Swapping residues in a nanobody against a DUF1573 protein

The target is a DUF1573 domain-containing protein from Bacteroides.

Target sequence: MQNTKTSDICFTDTLHNFGTIPLSQPIDSFDFKFTNCGQKKLVILGVEVSCRCTKVYYSHAPIEPDKESFIRVIYDARGHQPEYFNKSIKVISNAKKDIVTLKISGNLQ

Starting nanobody, numbered sequentially along the chain: DVQLQASGGGSVQAGGSLRLSCVASQNIFSGFSLGWYRQVPGSQRERVALIVGSKIRYAGSVEGRFTISRDNAKNSIYLQMNNLKPEDSAVYYCRASSGTEYWGQGTQVTVSS

Predicted structure:
């Protein structure tokens, strides 16, 4: 038997470039879509962010095989100086590969 | 709505090959999980192959024999089926999902021994 039944997490994209975000409206968001590409229920257990400027939302409910969900990432740079940014979000789950790193980037000006 | 048109099924002797095609009415490359599923009467539809982003997953029973692929310019996904076996006989359905599921109408594959 080569097949151990597990959940598995497959993101359509793990990198997102916001491009230029104006200082006048320094808030933007992106949904990192994923599929449970495994055989058992997938549960997102938590996230770790590299910056307080990054807020993350996700469903806490189990995701059935073949069903989709997303990790919503909000970059909120109110009060920040102009900067090029690159921030990481670690997504922790019960999947076989238990940690997936997502990244957002852009230029705040 | 996305509409999917499946084709390429037919009858073939065991050991033979078939190539299934599925054409979408609109862009299916960004944000979609794309796959092929199969169903025999009286059974649940089972996943055969799946593309999500750069990741590809196969059912164990077809790994090494089947290849899923896509052609972004033609809004199409394909299933190349080699070394076919009688147990591969089923109606094959393509699927595209972005939270909402879209299914093709199915194409019959029959493998004779």
């Amino acid at each position: 038997m080569q097949n151990t039944k597990t959940s598995d997490i497959c993101f359509t994209d793990t990198l997102h470039n916001f491009g230029t975000i104006p200082l006048s409206q320094p808030i933007d968001s992106f949904d990192f879509k994923f599929t449970n590409c495994g055989q058992k229920k997938l549960v997102i257990l938590g996230v770790e962010v590299s910056c307080r400027c990054t807020k993350v939302y996700y469903s806490h409910a189990p995701i059935e095989p073949d069903k989709e969900s997303f990790i919503r990432v909000i970059y909120d740079a109110r009060g920040h100086q102009p900067e090029y940014f690159n921030k990481s979000i670690k997504v922790i789950s019960n999947a076989k590969k238990d940690i997936v790193t997502l990244k957002i980037s852009g230029n705040l000006q | 709505d996305v509409q999917l048109q499946a084709s390429g099924g037919g009858s073939v002797q065991a050991g033979g090959s078939l190539r299934l095609s599925c054409v979408a009415s609109q862009n299916i490359f960004s944000g979609f999980s794309l796959g092929w599923y199969r169903q025999v009467p009286g059974s649940q539809r089972e996943r055969v192959a799946l593309i999500v982003g750069s990741k590809i997953r196969y059912a164990g029973s077809v790994e090494g024999r089947f290849t899923i692929s896509r052609d972004n310019a033609k809004n199409s996904i394909y299933l190349q089926m080699n070394n076919l076996k009688p147990e591969d006989s089923a109606v094959y359905y393509c699927r595209a999902s972005s939270g909402t599921e879209y299914w093709g109408q199915g194409t019959q594959v029959t493998v004779s021994s």

All structures and binding outcomes here are computed predictions, and none has been checked by experiment.

What does L50->W do in the nanobody's CDR2? Result: it is predicted to impair binding severely. L50 rests against the target's C37, and with tryptophan there the model finds no reliable way to dock the nanobody. The likely reason is that a pocket suited to leucine cannot hold a double ring. The starting design remains the running best.

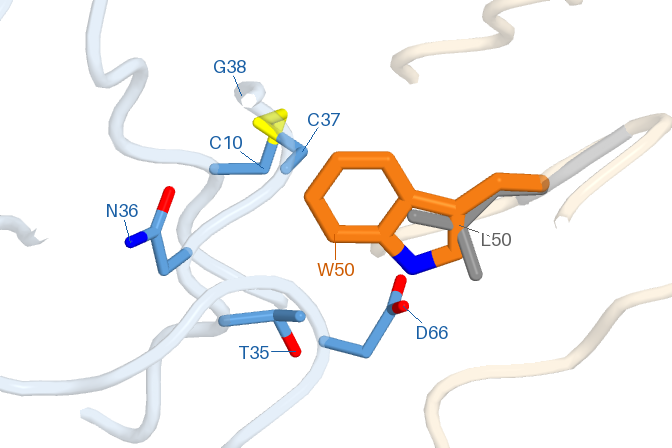
L50->W overlaid on the earlier pose near target C10, C37 and D66, with the old side chain gray, the new one orange and target residues blue. Here and below, any dashes link polar atoms that lie close in one sampled model; only those that persist from model to model count as bonds in the text.

How does R95->G in CDR3 fare? Result: predicted binding is greatly impaired. R95 hydrogen-bonds to the backbone of the target's D66 and forms a salt bridge with E68. Glycine has no side chain to reach either acidic residue, which probably explains why the mutant has no dependable binding mode. The swap is dropped.

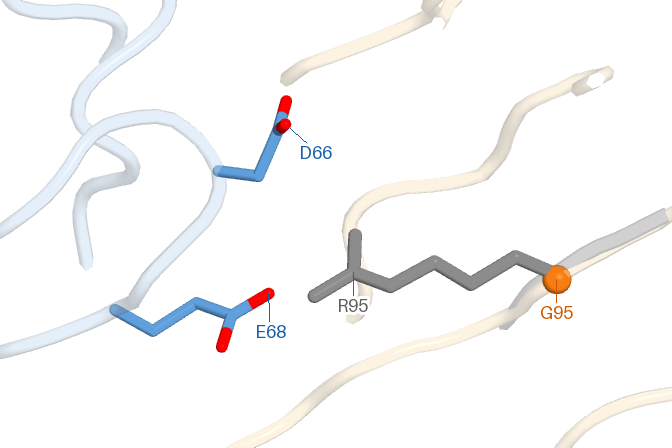
R95->G overlaid on the earlier pose, with target D66 and E68.

What about R57->H in CDR2? Result: this swap is predicted to impair binding heavily. R57 pairs its charge with the target's D8 and lies against C37. Histidine is shorter and mostly neutral, so it presumably cannot do both jobs. The modelled complex becomes uncertain, and arginine stays.

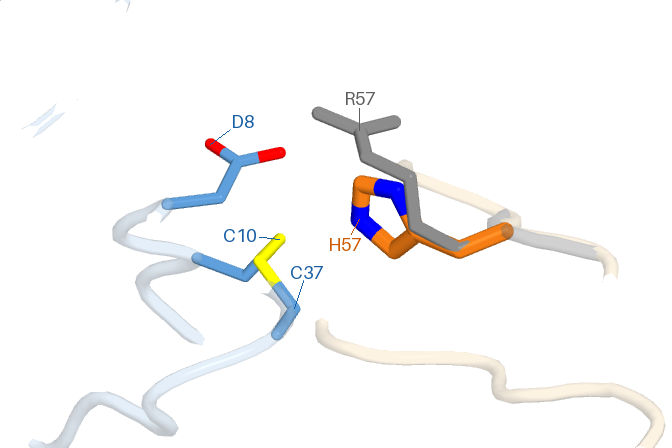
R57->H overlaid on the earlier pose, with target D8, C10 and C37.

What happens with G31->A/S97->P/S98->Q, spanning CDR1 and CDR3? Result: the mutant is predicted to impair binding sharply. In the running best, S97 hydrogen-bonds to the target's E68, while G31 grazes T12 and K33 and S98 grazes K33. Proline removes the hydroxyl and constrains the loop, making it a plausible culprit. However, the mutant cannot be placed reliably, and the swaps cannot be judged separately. None is kept.

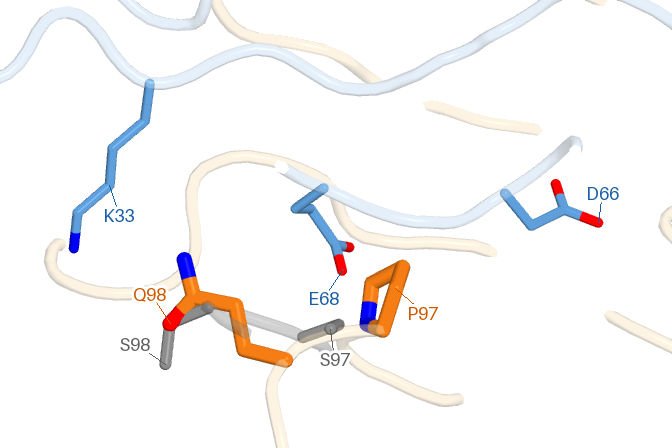
S97->P/S98->Q overlaid on the earlier pose, with target K33, D66 and E68.

How does CDR2 respond to V52->W? Result: the prediction is for badly impaired binding. The small, branched V52 nestles among the target's C10, T12 and T35. Tryptophan is also hydrophobic, but its bulk probably holds the two surfaces apart, and no convincing complex emerges. Valine is retained.

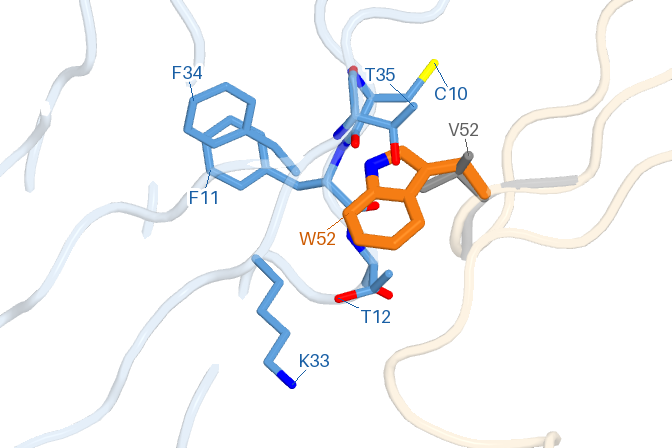
V52->W overlaid on the earlier pose, with target residues including C10, T12 and T35.

What comes of G53->L/R95->S/E101->G, in CDR2 and CDR3? Result: together they are predicted to impair binding greatly. G53 brushes the target's F11 and T12, R95 holds D66 and E68, and E101 forms a salt bridge with K67. The mutant adds bulk at the first site and strips charge from the others, leaving no trustworthy placement. Losing R95 may be enough, given the glycine mutant, but nothing here isolates it. All three swaps are discarded.

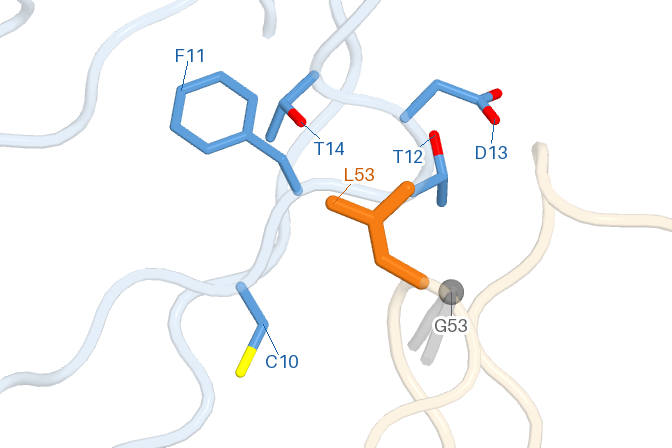
G53->L overlaid on the earlier pose, with target residues C10 through T14.

What does K55->N do in CDR2? Result: it is predicted to improve binding. K55 simply leans on the target's C10. Asparagine keeps that contact and adds a hydrogen bond to the backbone of F11, apparently because its short amide side chain ends at the right distance from the strand. Elsewhere, the nanobody's S33 loses its hydrogen bond to the target's E68, but the balance is favorable. This mutant becomes the running best.

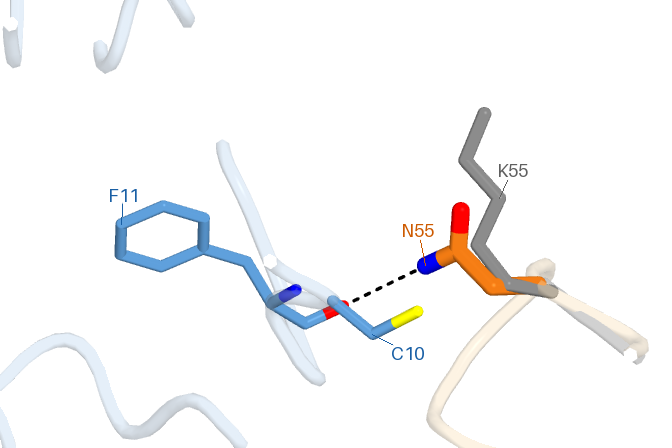
K55->N with target C10 and F11.

With N55 in place, how does R95->H in CDR3 fare? Result: binding is predicted to be severely impaired. Histidine can donate hydrogen bonds, but it lacks arginine's length and steady positive charge, and the model no longer settles on a complex. As with glycine, the inference is that reaching the target's D66 backbone and E68 takes a long side chain. R95 stays.

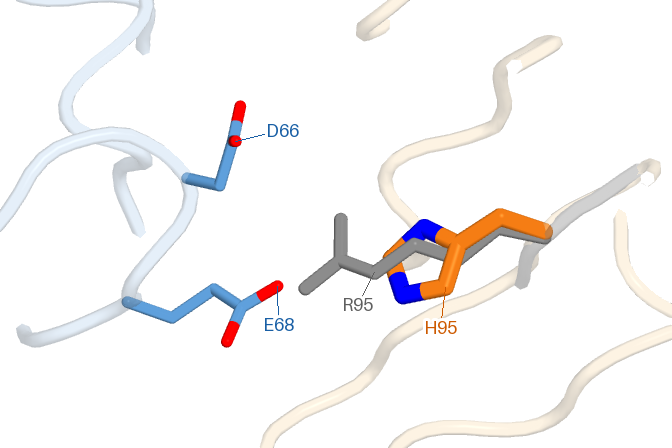
R95->H overlaid on the earlier pose, with target D66 and E68.

What is the effect of S30->H in CDR1? Result: predicted binding is essentially unchanged. S30 makes no consistent contact with the target, and the longer histidine only just reaches D13. So glancing a contact seems to add little, and the running best keeps its serine.

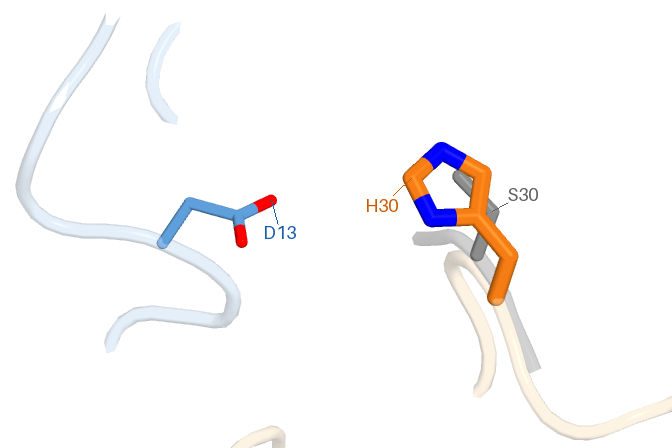
S30->H with target D13.

What about S97->D in CDR3? Result: a large impairment of binding is predicted. The hydroxyl of S97 hydrogen-bonds to the target's E68. Aspartate ordinarily cannot donate that bond, and it brings a negative charge toward E68 and D66. Either could account for the lack of a credible docked structure. The swap is not adopted.

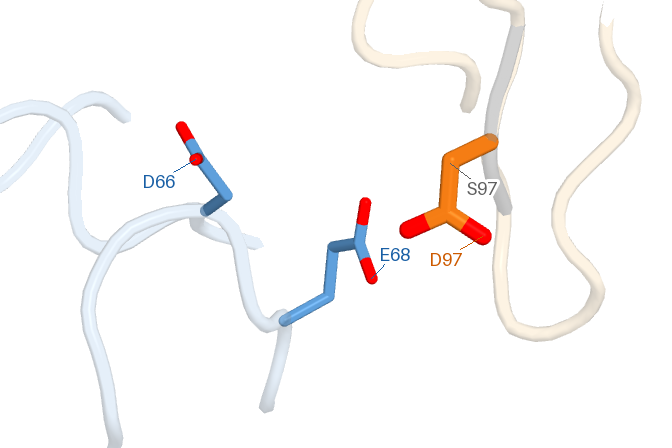
S97->D overlaid on the earlier pose, with target D66 and E68.

How does G31->L/V52->G/S97->V, touching all three CDRs, turn out? Result: it is predicted to impair binding drastically. Leucine adds bulk where G31 skims the target's T12 and K33, glycine removes the side chain that V52 sets against C10 and T35, and valine cannot replace the hydrogen bond from S97 to E68. The mutant has no reliable placement, and any of these could be responsible. The running best still carries only K55->N.

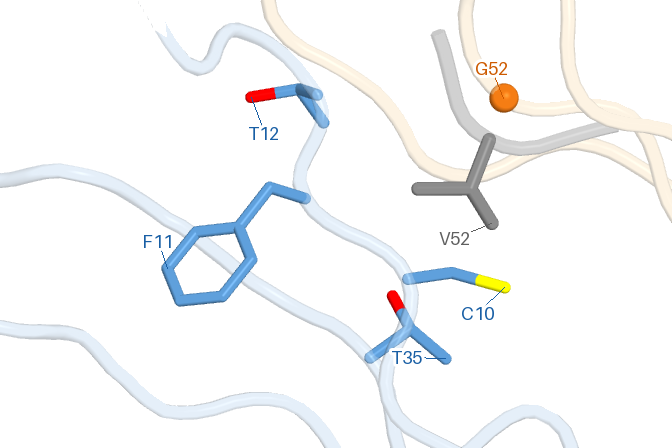
V52->G overlaid on the earlier pose, with target C10, F11, T12 and T35.

What does G99->Y do in CDR3? Result: the swap is predicted to improve binding. G99 makes only faint contact with the target's E68, whereas tyrosine spreads across K33, E68, S69 and F70. Its flat ring probably covers strand surface that glycine leaves bare, including the greasy stems of the lysine and glutamate.

The neighboring contacts change too. The nanobody's G31 backbone and S98 gain hydrogen bonds to the target's K33, while the salt bridges from R95 to E68 and from E101 to K67 disappear. The new contacts appear to outweigh those losses, and Y99 joins N55 in the running best.

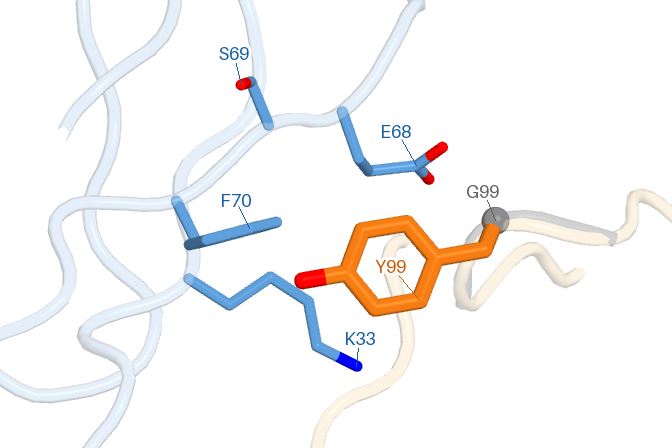
G99->Y with target K33, E68, S69 and F70.

On that background, what comes of V52->F/R95->H/S97->R in CDR2 and CDR3? Result: predicted binding is heavily impaired. Phenylalanine puts a ring where V52 meets the target's C10 and T35, histidine shortens the side chain that reaches the D66 backbone, and arginine replaces the compact hydroxyl bonded to E68. Arginine might look like a good partner for glutamate, but the mutant yields no dependable complex and that swap cannot be assessed by itself. R95->H has already proved costly alone. Nothing is carried forward.

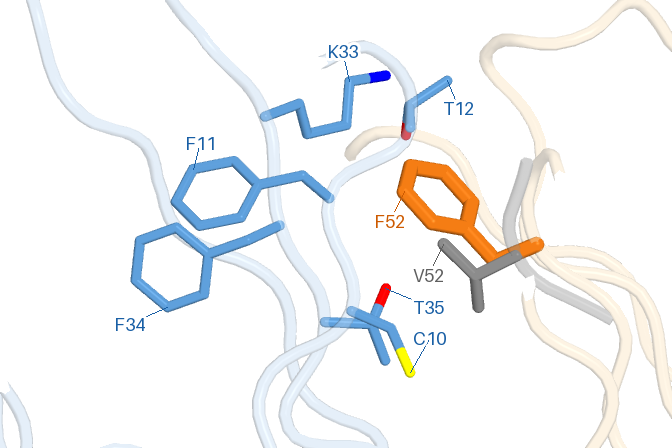
V52->F overlaid on the earlier pose, with target residues including C10, T12 and T35.

What happens with F29->T/S30->H/S98->W, in CDR1 and CDR3? Result: this mutant is predicted to improve binding. Position 29 has no lasting target contact as either residue. H30, unlike serine, now lies against the target's T12 and hydrogen-bonds to both its backbone and D13. W98 trades serine's hydrogen bond to the target's K33 for ring contact with the same lysine. Elsewhere, the nanobody's S33 gains hydrogen bonds to T35 and E68, and E101 recovers its salt bridge with K67.

S30->H made little difference alone on an earlier design, so its fuller engagement here may depend on the changed surroundings, including Y99. No single swap can take the credit, and all three enter the running best.

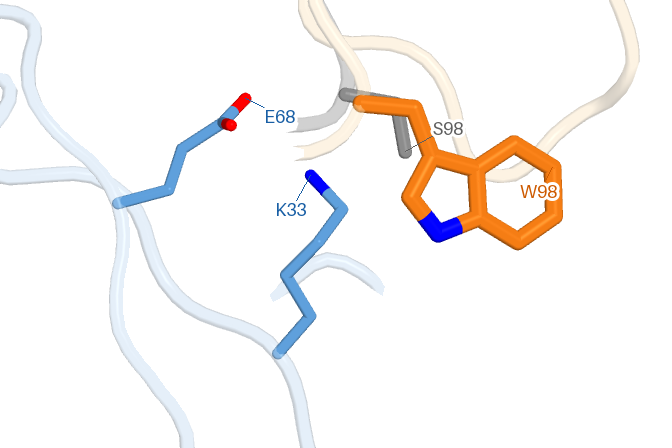
S98->W with target K33 and E68.

How does N55->D in CDR2 fare? Result: it is predicted to impair binding. Aspartate still touches the target's C10 and gains a salt bridge with the target's K97, but the hydrogen bond to the F11 backbone is gone. The nanobody's R57 also ends up close to that lysine, positive charge beside positive charge. Those costs seem to exceed the value of the new ion pair. Of lysine, asparagine and aspartate, only asparagine makes the backbone bond, and it stays.

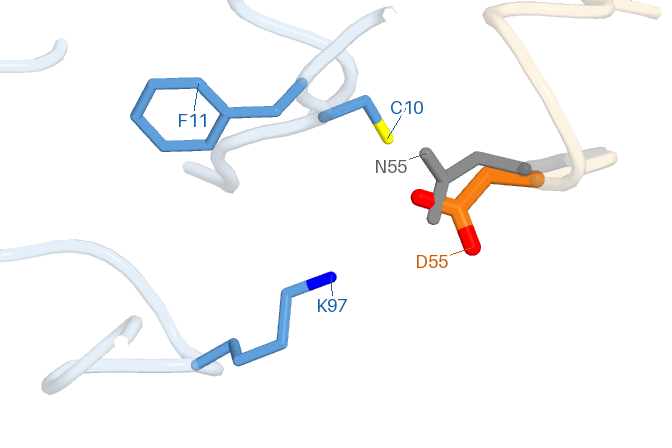
N55->D with target C10, F11 and K97.

What is the effect of W98->Y in CDR3? Result: binding is predicted to stay about level. Tyrosine rests against the target's K33 just as tryptophan does, suggesting that either aromatic face can cover the lysine's hydrocarbon stem. The running best keeps W98.

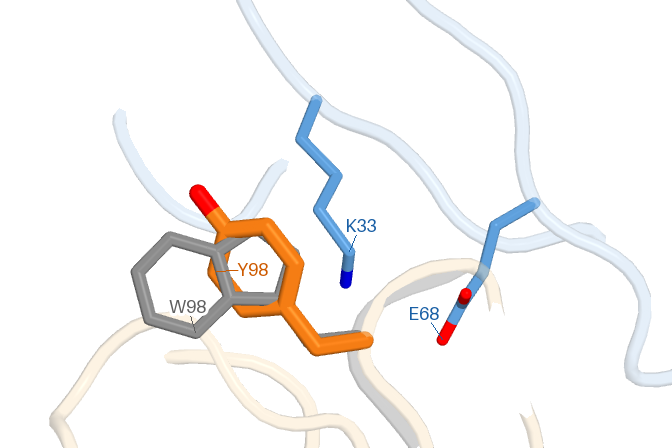
W98->Y with target K33 and E68.

The best design overall carries F29->T/S30->H/K55->N/S98->W/G99->Y. It has a confidently modelled interface and is predicted to bind far better than the starting nanobody.

Final sequence: DVQLQASGGGSVQAGGSLRLSCVASQNITHGFSLGWYRQVPGSQRERVALIVGSNIRYAGSVEGRFTISRDNAKNSIYLQMNNLKPEDSAVYYCRASWYTEYWGQGTQVTVSS

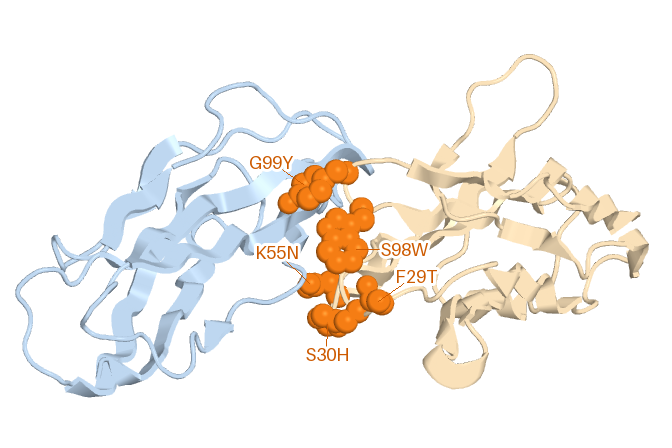
The whole final complex, with the target pale blue, the nanobody pale orange and the side chains that differ from the start as orange spheres.

So what does this target want? Around its C10, T35 and C37, the predictions favor modestly sized hydrophobic side chains, L50 and V52, flanked by R57 for the target's D8 and a neutral N55 for the F11 backbone. Along the target's D66 to E68 stretch, they favor the long reach of R95 and the small hydroxyl of S97. The nanobody's S33 also bonds to E68 and T35, and E101 pairs with K67, although both contacts with that stretch come and go as the design improves. In the framework, Y37 holds the target's D66, while R47 binds D66 and the backbone of N36 through G38; neither was swapped.

The room for larger side chains appears to lie over the target's K33 and F70, where the predictions favor tyrosine at nanobody position 99 and accept tryptophan or tyrosine at 98. H30 engages the target's T12 and D13, though its benefit is not established on its own. The predictions argue against bulky rings at 50 or 52, shorter replacements for R57 or R95, and a negative charge at 55 or 97.